# Mutating a minibinder against a bacterial DUF5678 domain-containing protein

The target was a DUF5678 domain-containing protein from Bacteria.

Target sequence: MKLPTTNEEMEAIYNRYVKPLEGQYWGKFVAVCLDGRVLLGDDELQLFQEALHQFGSGNFVMMRVGLKAVGKIR

Starting minibinder: MKLVKKVVPENVDELVEVVKEALKEGKIVEIARKKEPSEPLVELTSENDAEVKPIEVEGEAYLRIEFKQSAIIYLFAKALVVFIYD

The predicted pose of the binder on its target:
């Protein structure tokens, strides 16, 4: 599976793995492994380090729970 | 799509500058592992509106690509080749 780079790919990952977390974890960083495992954290750098160890380089994407793209109006 | 440049960056700073300059010029940027150059990890254009920066964790350098949707990906800098297309 390839890392997401399009708005559609990122939105699909967000809706599948991150959207369910909005009720309890709003504002957290989330590392989503390409196989669907997730890690949550309050700090980007610490979470990145954990995700590197658990998921491996190039096998995850970092997102924010509930964060919308800057400049999106909806 | 016409290949105009291939770069194997020597360090993460060169990698960042090559990618940023190509995007600024409106080019298409593909980044792949040197070991699998025909299988791009990521393809970028100016439409992604991505912020590209170096980051270091535990002594290893990574290319940090933050997309407008707040998604961030990290690519290990030492193992990459960059293809630039018109």
């Amino acid at each position: 599976m390839k890392l997401p780079t399009t708005n559609e790919e990122m939105e699909a990952i967000y809706n599948r793995y991150v959207k369910p977390l909005e009720g309890q974890y709003w504002g957290k960083f989330v590392a989503v492994c390409l196989d669907g495992r997730v890690l949550l954290g309050d700090d980007e750098l610490q979470l990145f380090q954990e995700a590197l160890h658990q998921f491996g380089s190039g096998n995850f994407v970092m997102m924010r729970v509930g964060l919308k793209a800057v400049g999106k109006i909806r | 799509m016409k290949l105009v440049k291939k770069v194997v960056p020597e360090n993460v700073d060169e990698l960042v500058e090559v990618v940023k300059e190509a995007l600024k010029e409106g080019k298409i940027v593909e980044i792949a592992r040197k070991k699998e150059p025909s299988e791009p990890l990521v393809e970028l254009t100016s439409e992604n509106d991505a912020e590209v920066k170096p980051i270091e964790v535990e002594g290893e350098a990574y290319l940090r690509i933050e997309f407008k949707q707040s998604a961030i990906i990290y690519l290990f800098a030492k193992a990459l080749v960059v293809f630039i297309y018109d």

Every structure and every effect on binding described here was computed, and none was measured in an experiment.

## Trial 1: L75A

Binder L75, in the sixth strand, made only marginal contact with target L3. In terms of binding the target, L75A presumably made the binder far inferior to the starting design. The variant could not be placed on the target with confidence. So small a contact hardly explains the result; the leucine may instead have supported the binder's own fold in a way that a methyl group could not.

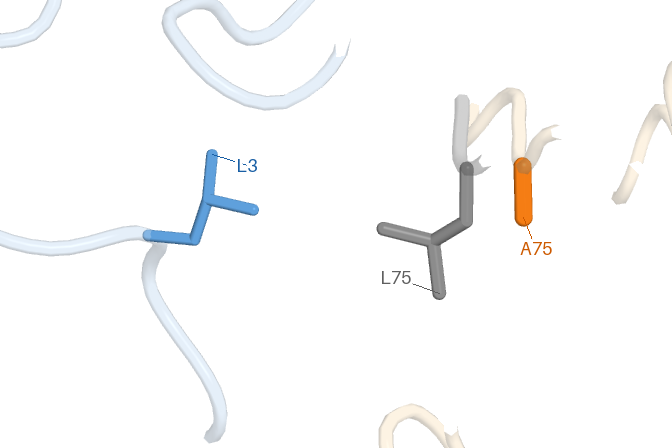
L75A beside target L3, with the old side chain in gray, the new one in orange and target residues in blue. The close-ups each come from a single predicted structure, whose polar contacts are dashed; the text follows the consensus of the predictions, so the two can differ.

## Trial 2: Y74W

Binder Y74, in the same strand, hydrogen-bonded to target E44 and packed against target F48, F60 and M62. Predicted binding after Y74W was weaker. The tryptophan lay against target E44, L45 and F48, without the hydrogen bond or the contacts with F60 and M62. Elsewhere, binder I55 left target F48, and binder E58 lost its hydrogen bond to target H53. The double ring was probably too bulky to settle into this site.

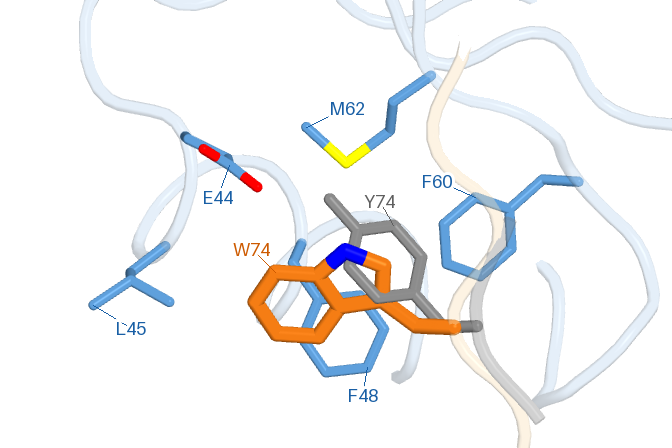
Y74W with target E44, L45, F48, F60 and M62.

## Trial 3: P40E

Binder P40, in the loop before the third strand, just grazed target K2. Set against the starting design, the P40E variant was predicted to bind far less well. No reliable arrangement of the complex emerged, even though glutamate might seem a natural partner for a lysine. Proline restricts the backbone, and it may have held this loop in a shape suited to meeting the target's N-terminus.

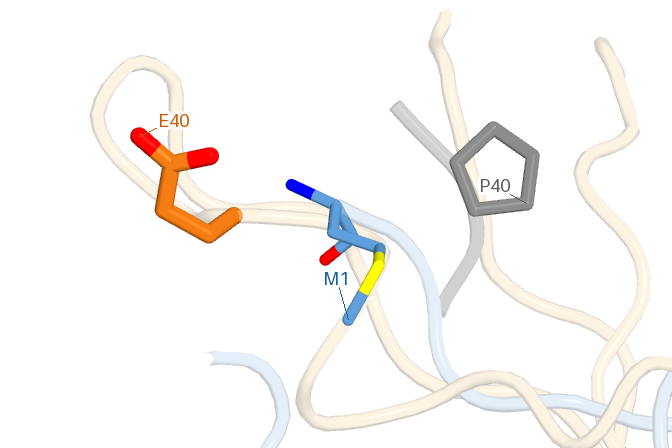
P40E near target M1, with the variant laid onto the earlier design's pose.

## Trial 4: F67K

Binder F67, in the fifth strand, rested on target T5 and M10. F67K presumably left the binder inferior to the starting design in binding the target. Its position on the target became uncertain. The threonine methyl group and the methionine side chain offer a largely nonpolar surface, which a flat ring likely covered better than a flexible chain ending in a charge.

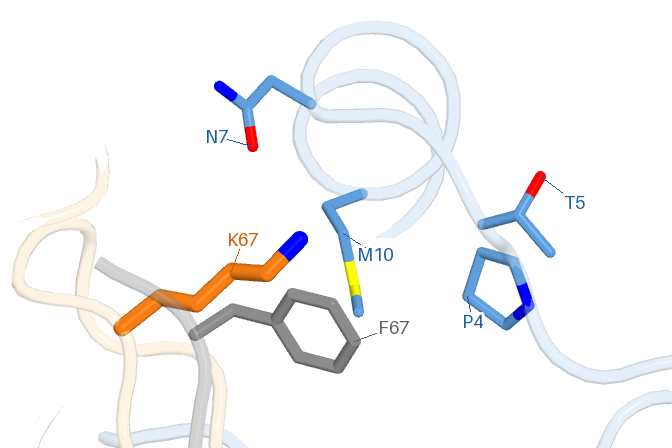
F67K with target P4, T5, N7 and M10.

## Trial 5: A71Y

Binder A71, in the sixth strand, sat against target M10 and M63. Binding after A71Y was computed to be much weaker, and the model gave no dependable pose. The neighboring binder residue, I72, paired its backbone with target M62, so the two chains ran close together here. A tyrosine probably needed more room than the methionines left.

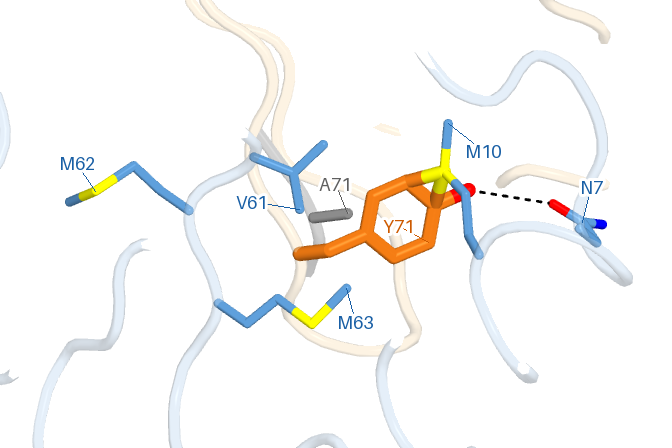
A71Y with target N7, M10, V61, M62 and M63.

## Trial 6: Y62L

Binder Y62, in the fifth strand, packed against F48 and L52 on a target helix. Compared with the starting design, the Y62L variant had far inferior predicted binding. It found no well-defined place on the target. Leucine is hydrophobic too, so nonpolar character alone seemed insufficient, and the reach and flat face of the ring may have mattered.

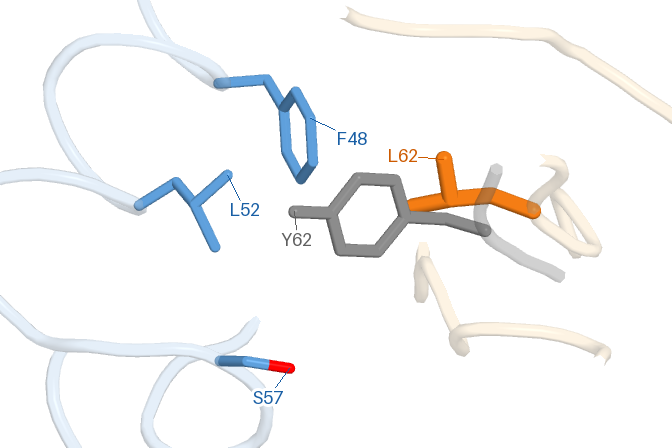
Y62L with target F48, L52 and S57.

## Trial 7: F67V

This trial returned to binder F67, the ring lying over target T5 and M10. For binding the target, F67V presumably made the binder far inferior to the starting design. The complex could not be modelled with confidence. Valine is nonpolar and favors strands, but it was likely too short to span both target residues.

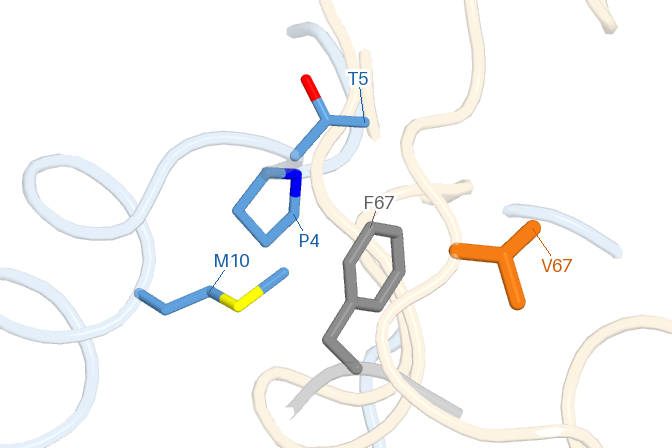
F67V with target P4, T5 and M10, the variant laid onto the earlier design's pose.

## Trial 8: Y62K

Binder Y62, which touched target F48 and L52, was next changed to lysine. Modelled binding after Y62K was much weaker, with no trustworthy pose. Like leucine, lysine lacks a ring, and it also brought a charge toward a hydrophobic patch where shedding water would probably be costly.

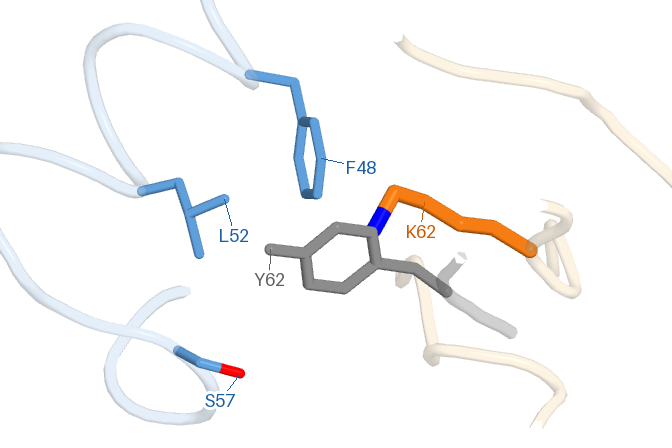
Y62K with target F48, L52 and S57.

## Trial 9: F67D

Aspartate was the next replacement for binder F67 and its contacts with target T5 and M10. Set against the starting design, the F67D variant was found inferior in predicted binding. The aspartate only brushed target N7. Binder V42 also came away from target T5, binder I55 from target F48, and binder Q69 from target N7.

All three replacements pointed to a need for a broad nonpolar side chain here, although the contacts did not explain why valine fared worse than the charged residues. The starting design remained the best design so far.

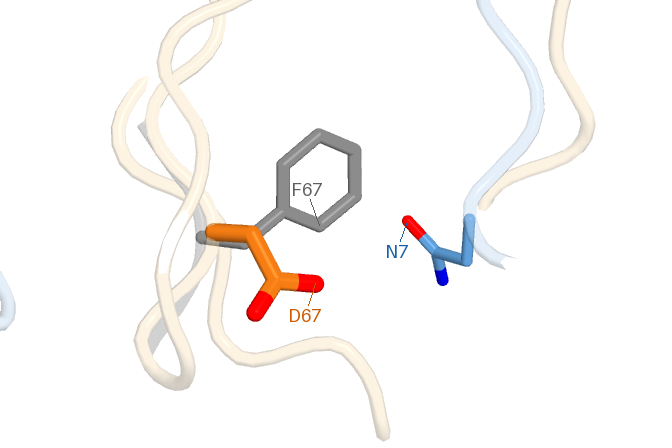
F67D near target N7, with the old binder laid onto the new pose.

## Trial 10: Y74M

Binder Y74, with its hydrogen bond to target E44 and its packing on target F48, F60 and M62, became methionine. Y74M presumably made the binder superior to the starting design in binding the target, and the mutation was carried forward.

The methionine touched only target E44 and F48, and binder I55 lost its contact with F48. The gains lay elsewhere: binder R33 hydrogen-bonded to the backbone of target S57, binder L41 formed a backbone-to-backbone hydrogen bond with target L3, and binder V42 packed on that same leucine. A slimmer, flexible side chain may have let the two proteins settle together differently. The tyrosine's hydrogen bond was evidently dispensable, which fits bulk as the likelier problem with tryptophan.

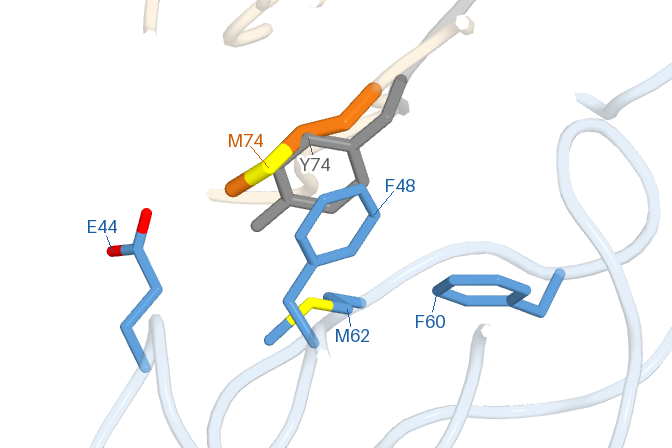
Y74M with target E44, F48, F60 and M62.

## Trial 11: K68P

Binder K68, at the end of the fifth strand, made slight contact with target G71. Predicted binding after K68P was stronger than with Y74M alone, and Y74M/K68P became the best design so far. The proline itself only skimmed target N7, while binder L44 gained packing on target T5. Direct contact explained little of the gain. Proline may have stiffened the approach to the turn between binder F67 and A71, both of which had rested on target M10 from the start.

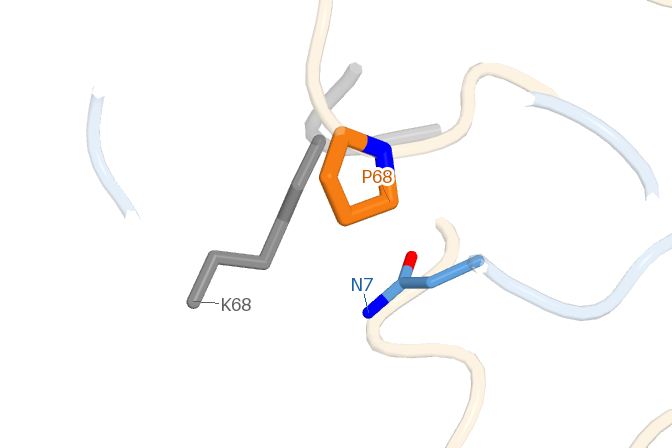
K68P near target N7.

## Trial 12: Y62F

Binder Y62 still packed against target F48 and L52, and phenylalanine removed only its hydroxyl group. When the Y62F variant was set against the best design so far, their predicted binding was about the same, and tyrosine was kept. The phenylalanine preserved both contacts. Together with the leucine and lysine results, this suggested that the ring did the work and the hydroxyl added little.

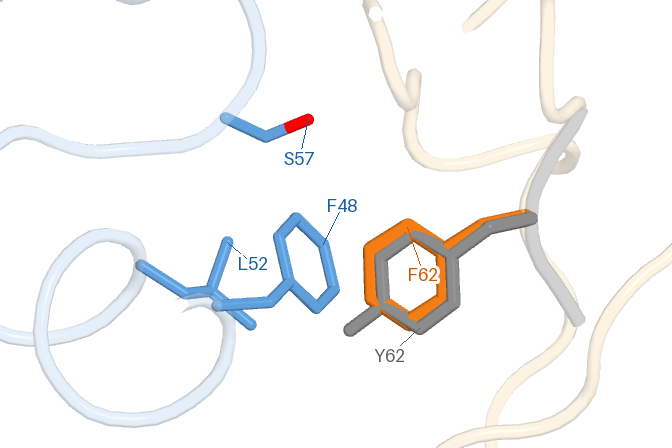
Y62F with target F48, L52 and S57.

## Trial 13: L41N

Binder L41, in the third strand, was joined to target L3 by a hydrogen bond between their backbones. In terms of binding, L41N presumably made the binder far inferior to the best design so far. The asparagine held no lasting contact with the target, and binder L44 left target T5. Binder P68 gained packing and a backbone hydrogen bond with target G71, apparently without making up the loss. A side chain can influence a bond made by the backbone: polar asparagine, which favors strands less than leucine, may have unsettled this stretch.

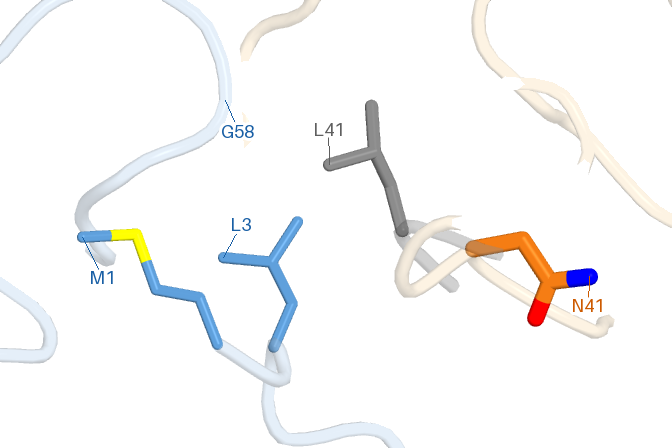
L41N with target M1, L3 and G58.

## Trial 14: N48R

Binder N48, in a loop, hydrogen-bonded to the backbone of target T5. Binding after N48R was predicted to be much weaker. The arginine kept that bond and added packing on target T5 and T6, and binder E58 gained a hydrogen bond to target H53. However, binder L41 and V42 both lost their hold on target L3, and a salt bridge between binder E43 and target K2 disappeared. The longer side chain probably pushed the target's N-terminal segment away from the binder's third strand, costing more than it added.

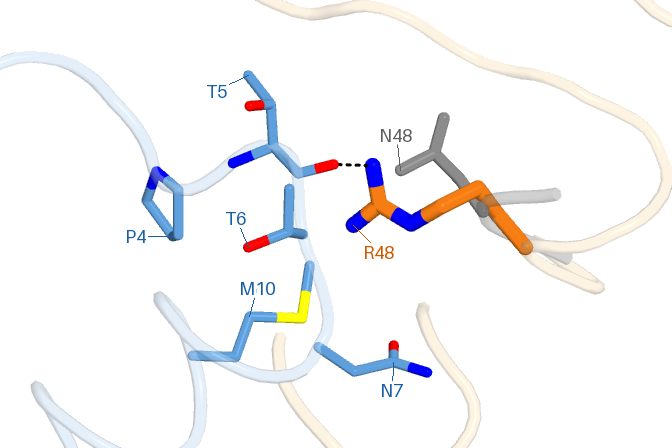
N48R with target P4, T5, T6, N7 and M10.

## Trial 15: Q69M

Binder Q69, in the turn before the sixth strand, lay against target A69 at this stage. Next to the best design so far, the Q69M variant showed far inferior computed binding. Its placement on the target was unreliable. The one lost contact did not account for this, though a polar amide may suit the turn better than a nonpolar chain of similar length.

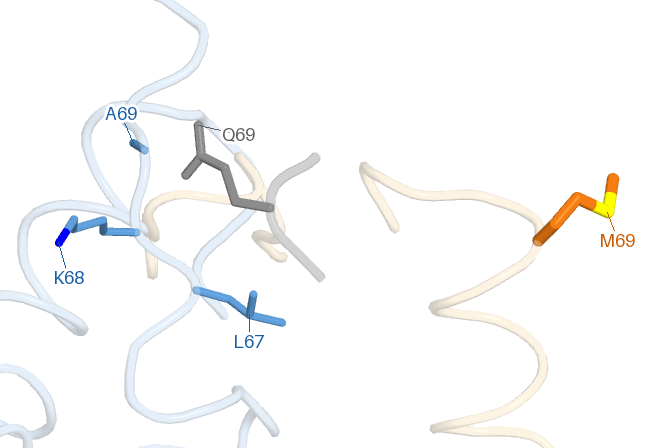
Q69M with target L67, K68 and A69, the variant laid onto the earlier design's pose.

## Trial 16: L41I

Binder L41, whose backbone bonded to that of target L3, was exchanged for its isomer. L41I presumably left the binder on par with the best design so far in binding the target, and leucine stayed. The isoleucine kept the backbone bond, while binder V42 lost its packing on target T5 at no clear cost. An aliphatic residue of the same size seemed enough to preserve the pairing.

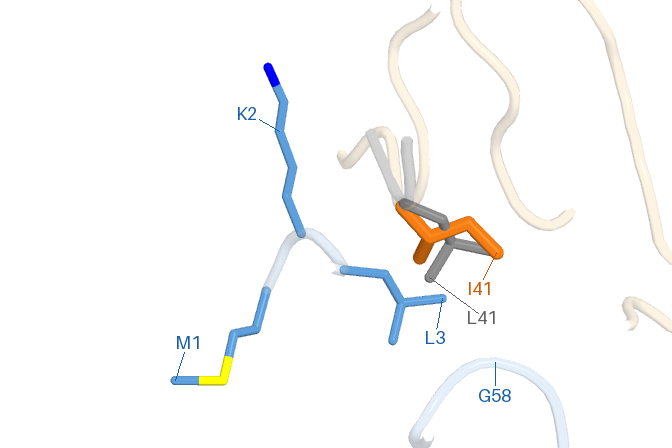
L41I with target M1, K2, L3 and G58.

## Trial 17: Y62I

Isoleucine was then tried in place of binder Y62, the ring against target F48 and L52. Expected binding after Y62I was much weaker. The isoleucine reached F48 alone, and binder F76 took up contact with L52. Binder R33 lost a hydrogen bond to target N59, and binder V42 left target T5. Of the residues tried here, only the aromatic ones sustained predicted binding, probably because a ring best filled the space beside the helix.

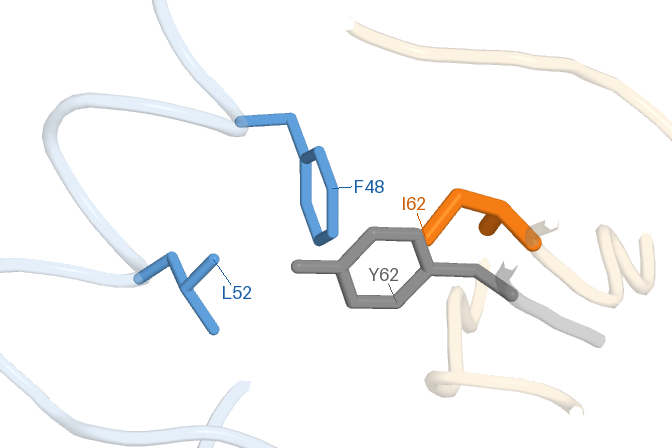
Y62I with target F48 and L52.

## Trial 18: L41Y

Binder L41, the backbone partner of target L3, became tyrosine. The L41Y variant was compared with the best design so far, and its modelled binding was far inferior. The tyrosine retained the backbone bond and added packing on target L3 and G58. Meanwhile, binder R33 lost its hydrogen bonds to target N59 and the backbone of target S57, and binder V42 left target T5. Since L41I had tolerated that last loss, the likelier cause was the ring crowding the target loop that R33 had held.

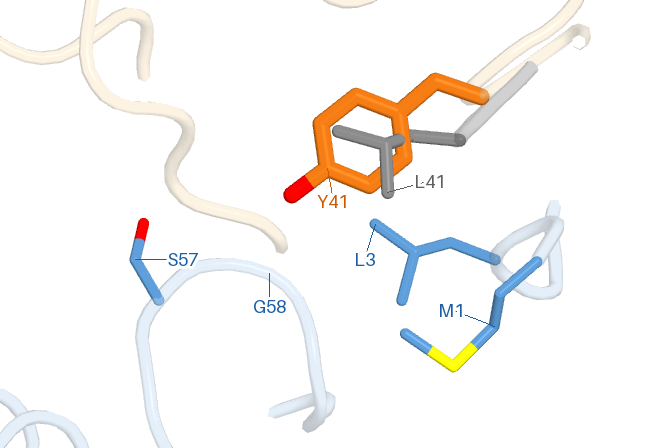
L41Y with target M1, L3, S57 and G58.

## Trial 19: M74L

Binder M74 packed on target F48 in the best design so far. In terms of binding the target, M74L presumably made the binder superior to that design, and the mutation was kept. The leucine packed on both target F48 and L52, and its backbone hydrogen-bonded to target S57 and to the backbone of target G58.

The surrounding contacts were also redistributed. Binder I55 and I72 gained packing on target F48 as binder V57 and Y62 gave it up, and V57 moved onto target L52. Compact, branched leucine probably fitted the helix face while letting the sixth strand approach the target loop.

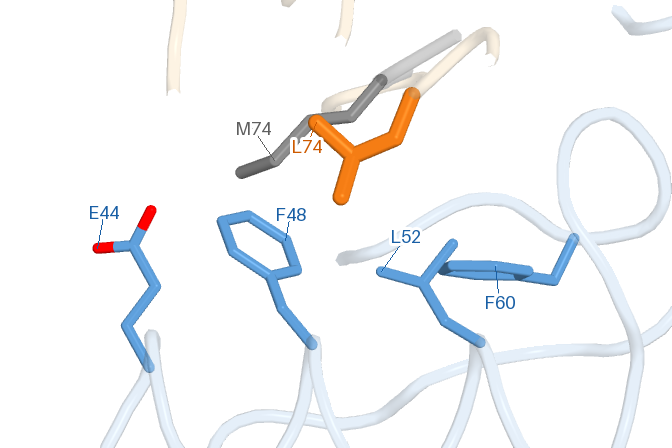
M74L with target E44, F48, L52 and F60.

## The final design

The best design overall carried K68P/Y74L, with position 74 changed by way of methionine. It was predicted to bind far better than the starting design, and its interface was modelled with confidence.

Final minibinder: MKLVKKVVPENVDELVEVVKEALKEGKIVEIARKKEPSEPLVELTSENDAEVKPIEVEGEAYLRIEFPQSAIILLFAKALVVFIYD

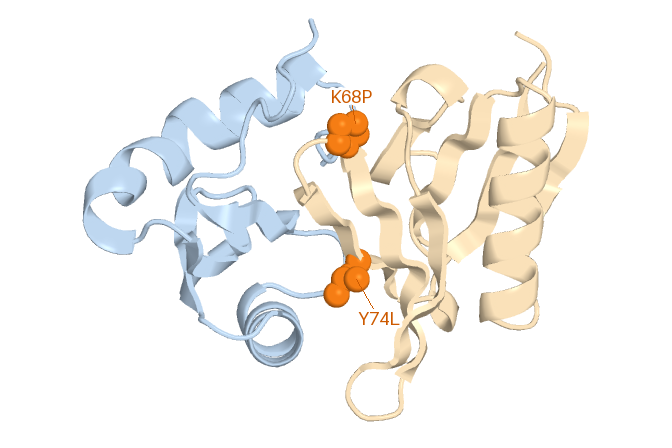
The whole final complex, with the target in pale blue, the binder in pale orange and the side chains that differ from the start as orange spheres.

## What this target wants from a binder

The predictions favored hydrophobic cover for target F48 and L52, supplied by binder I55, V57, Y62, I72 and L74. Position 62 needed an aromatic ring, either tyrosine or phenylalanine. Position 74 did best with an aliphatic side chain, leucine ahead of methionine, and worst with tryptophan. At a second patch, formed by target T5, M10 and M63, the predictions favored phenylalanine at binder 67 and a small alanine at 71, with proline at 68 and glutamine at 69 between them.

Backbone hydrogen bonds tied these patches together, from binder 41 to target L3, binder 72 to target M62, and binder 74 to target S57 and G58. Position 41 accepted leucine or isoleucine, and the short asparagine at 48 suited the backbone of target T5. Binder R33 bonded to target S57 and N59, binder E58 to target H53, and binder R64 formed a salt bridge with target E44, though none of these three binder residues was tested by mutation.

The predictions argued against charges on the nonpolar patches, against added bulk at binder 41, 48 and 71, and against asparagine at 41. They also favored keeping binder P40 and L75, which seemed to matter despite hardly touching the target. Extra contacts at a mutated residue were no guarantee of better predicted binding, particularly when hydrogen bonds nearby were lost.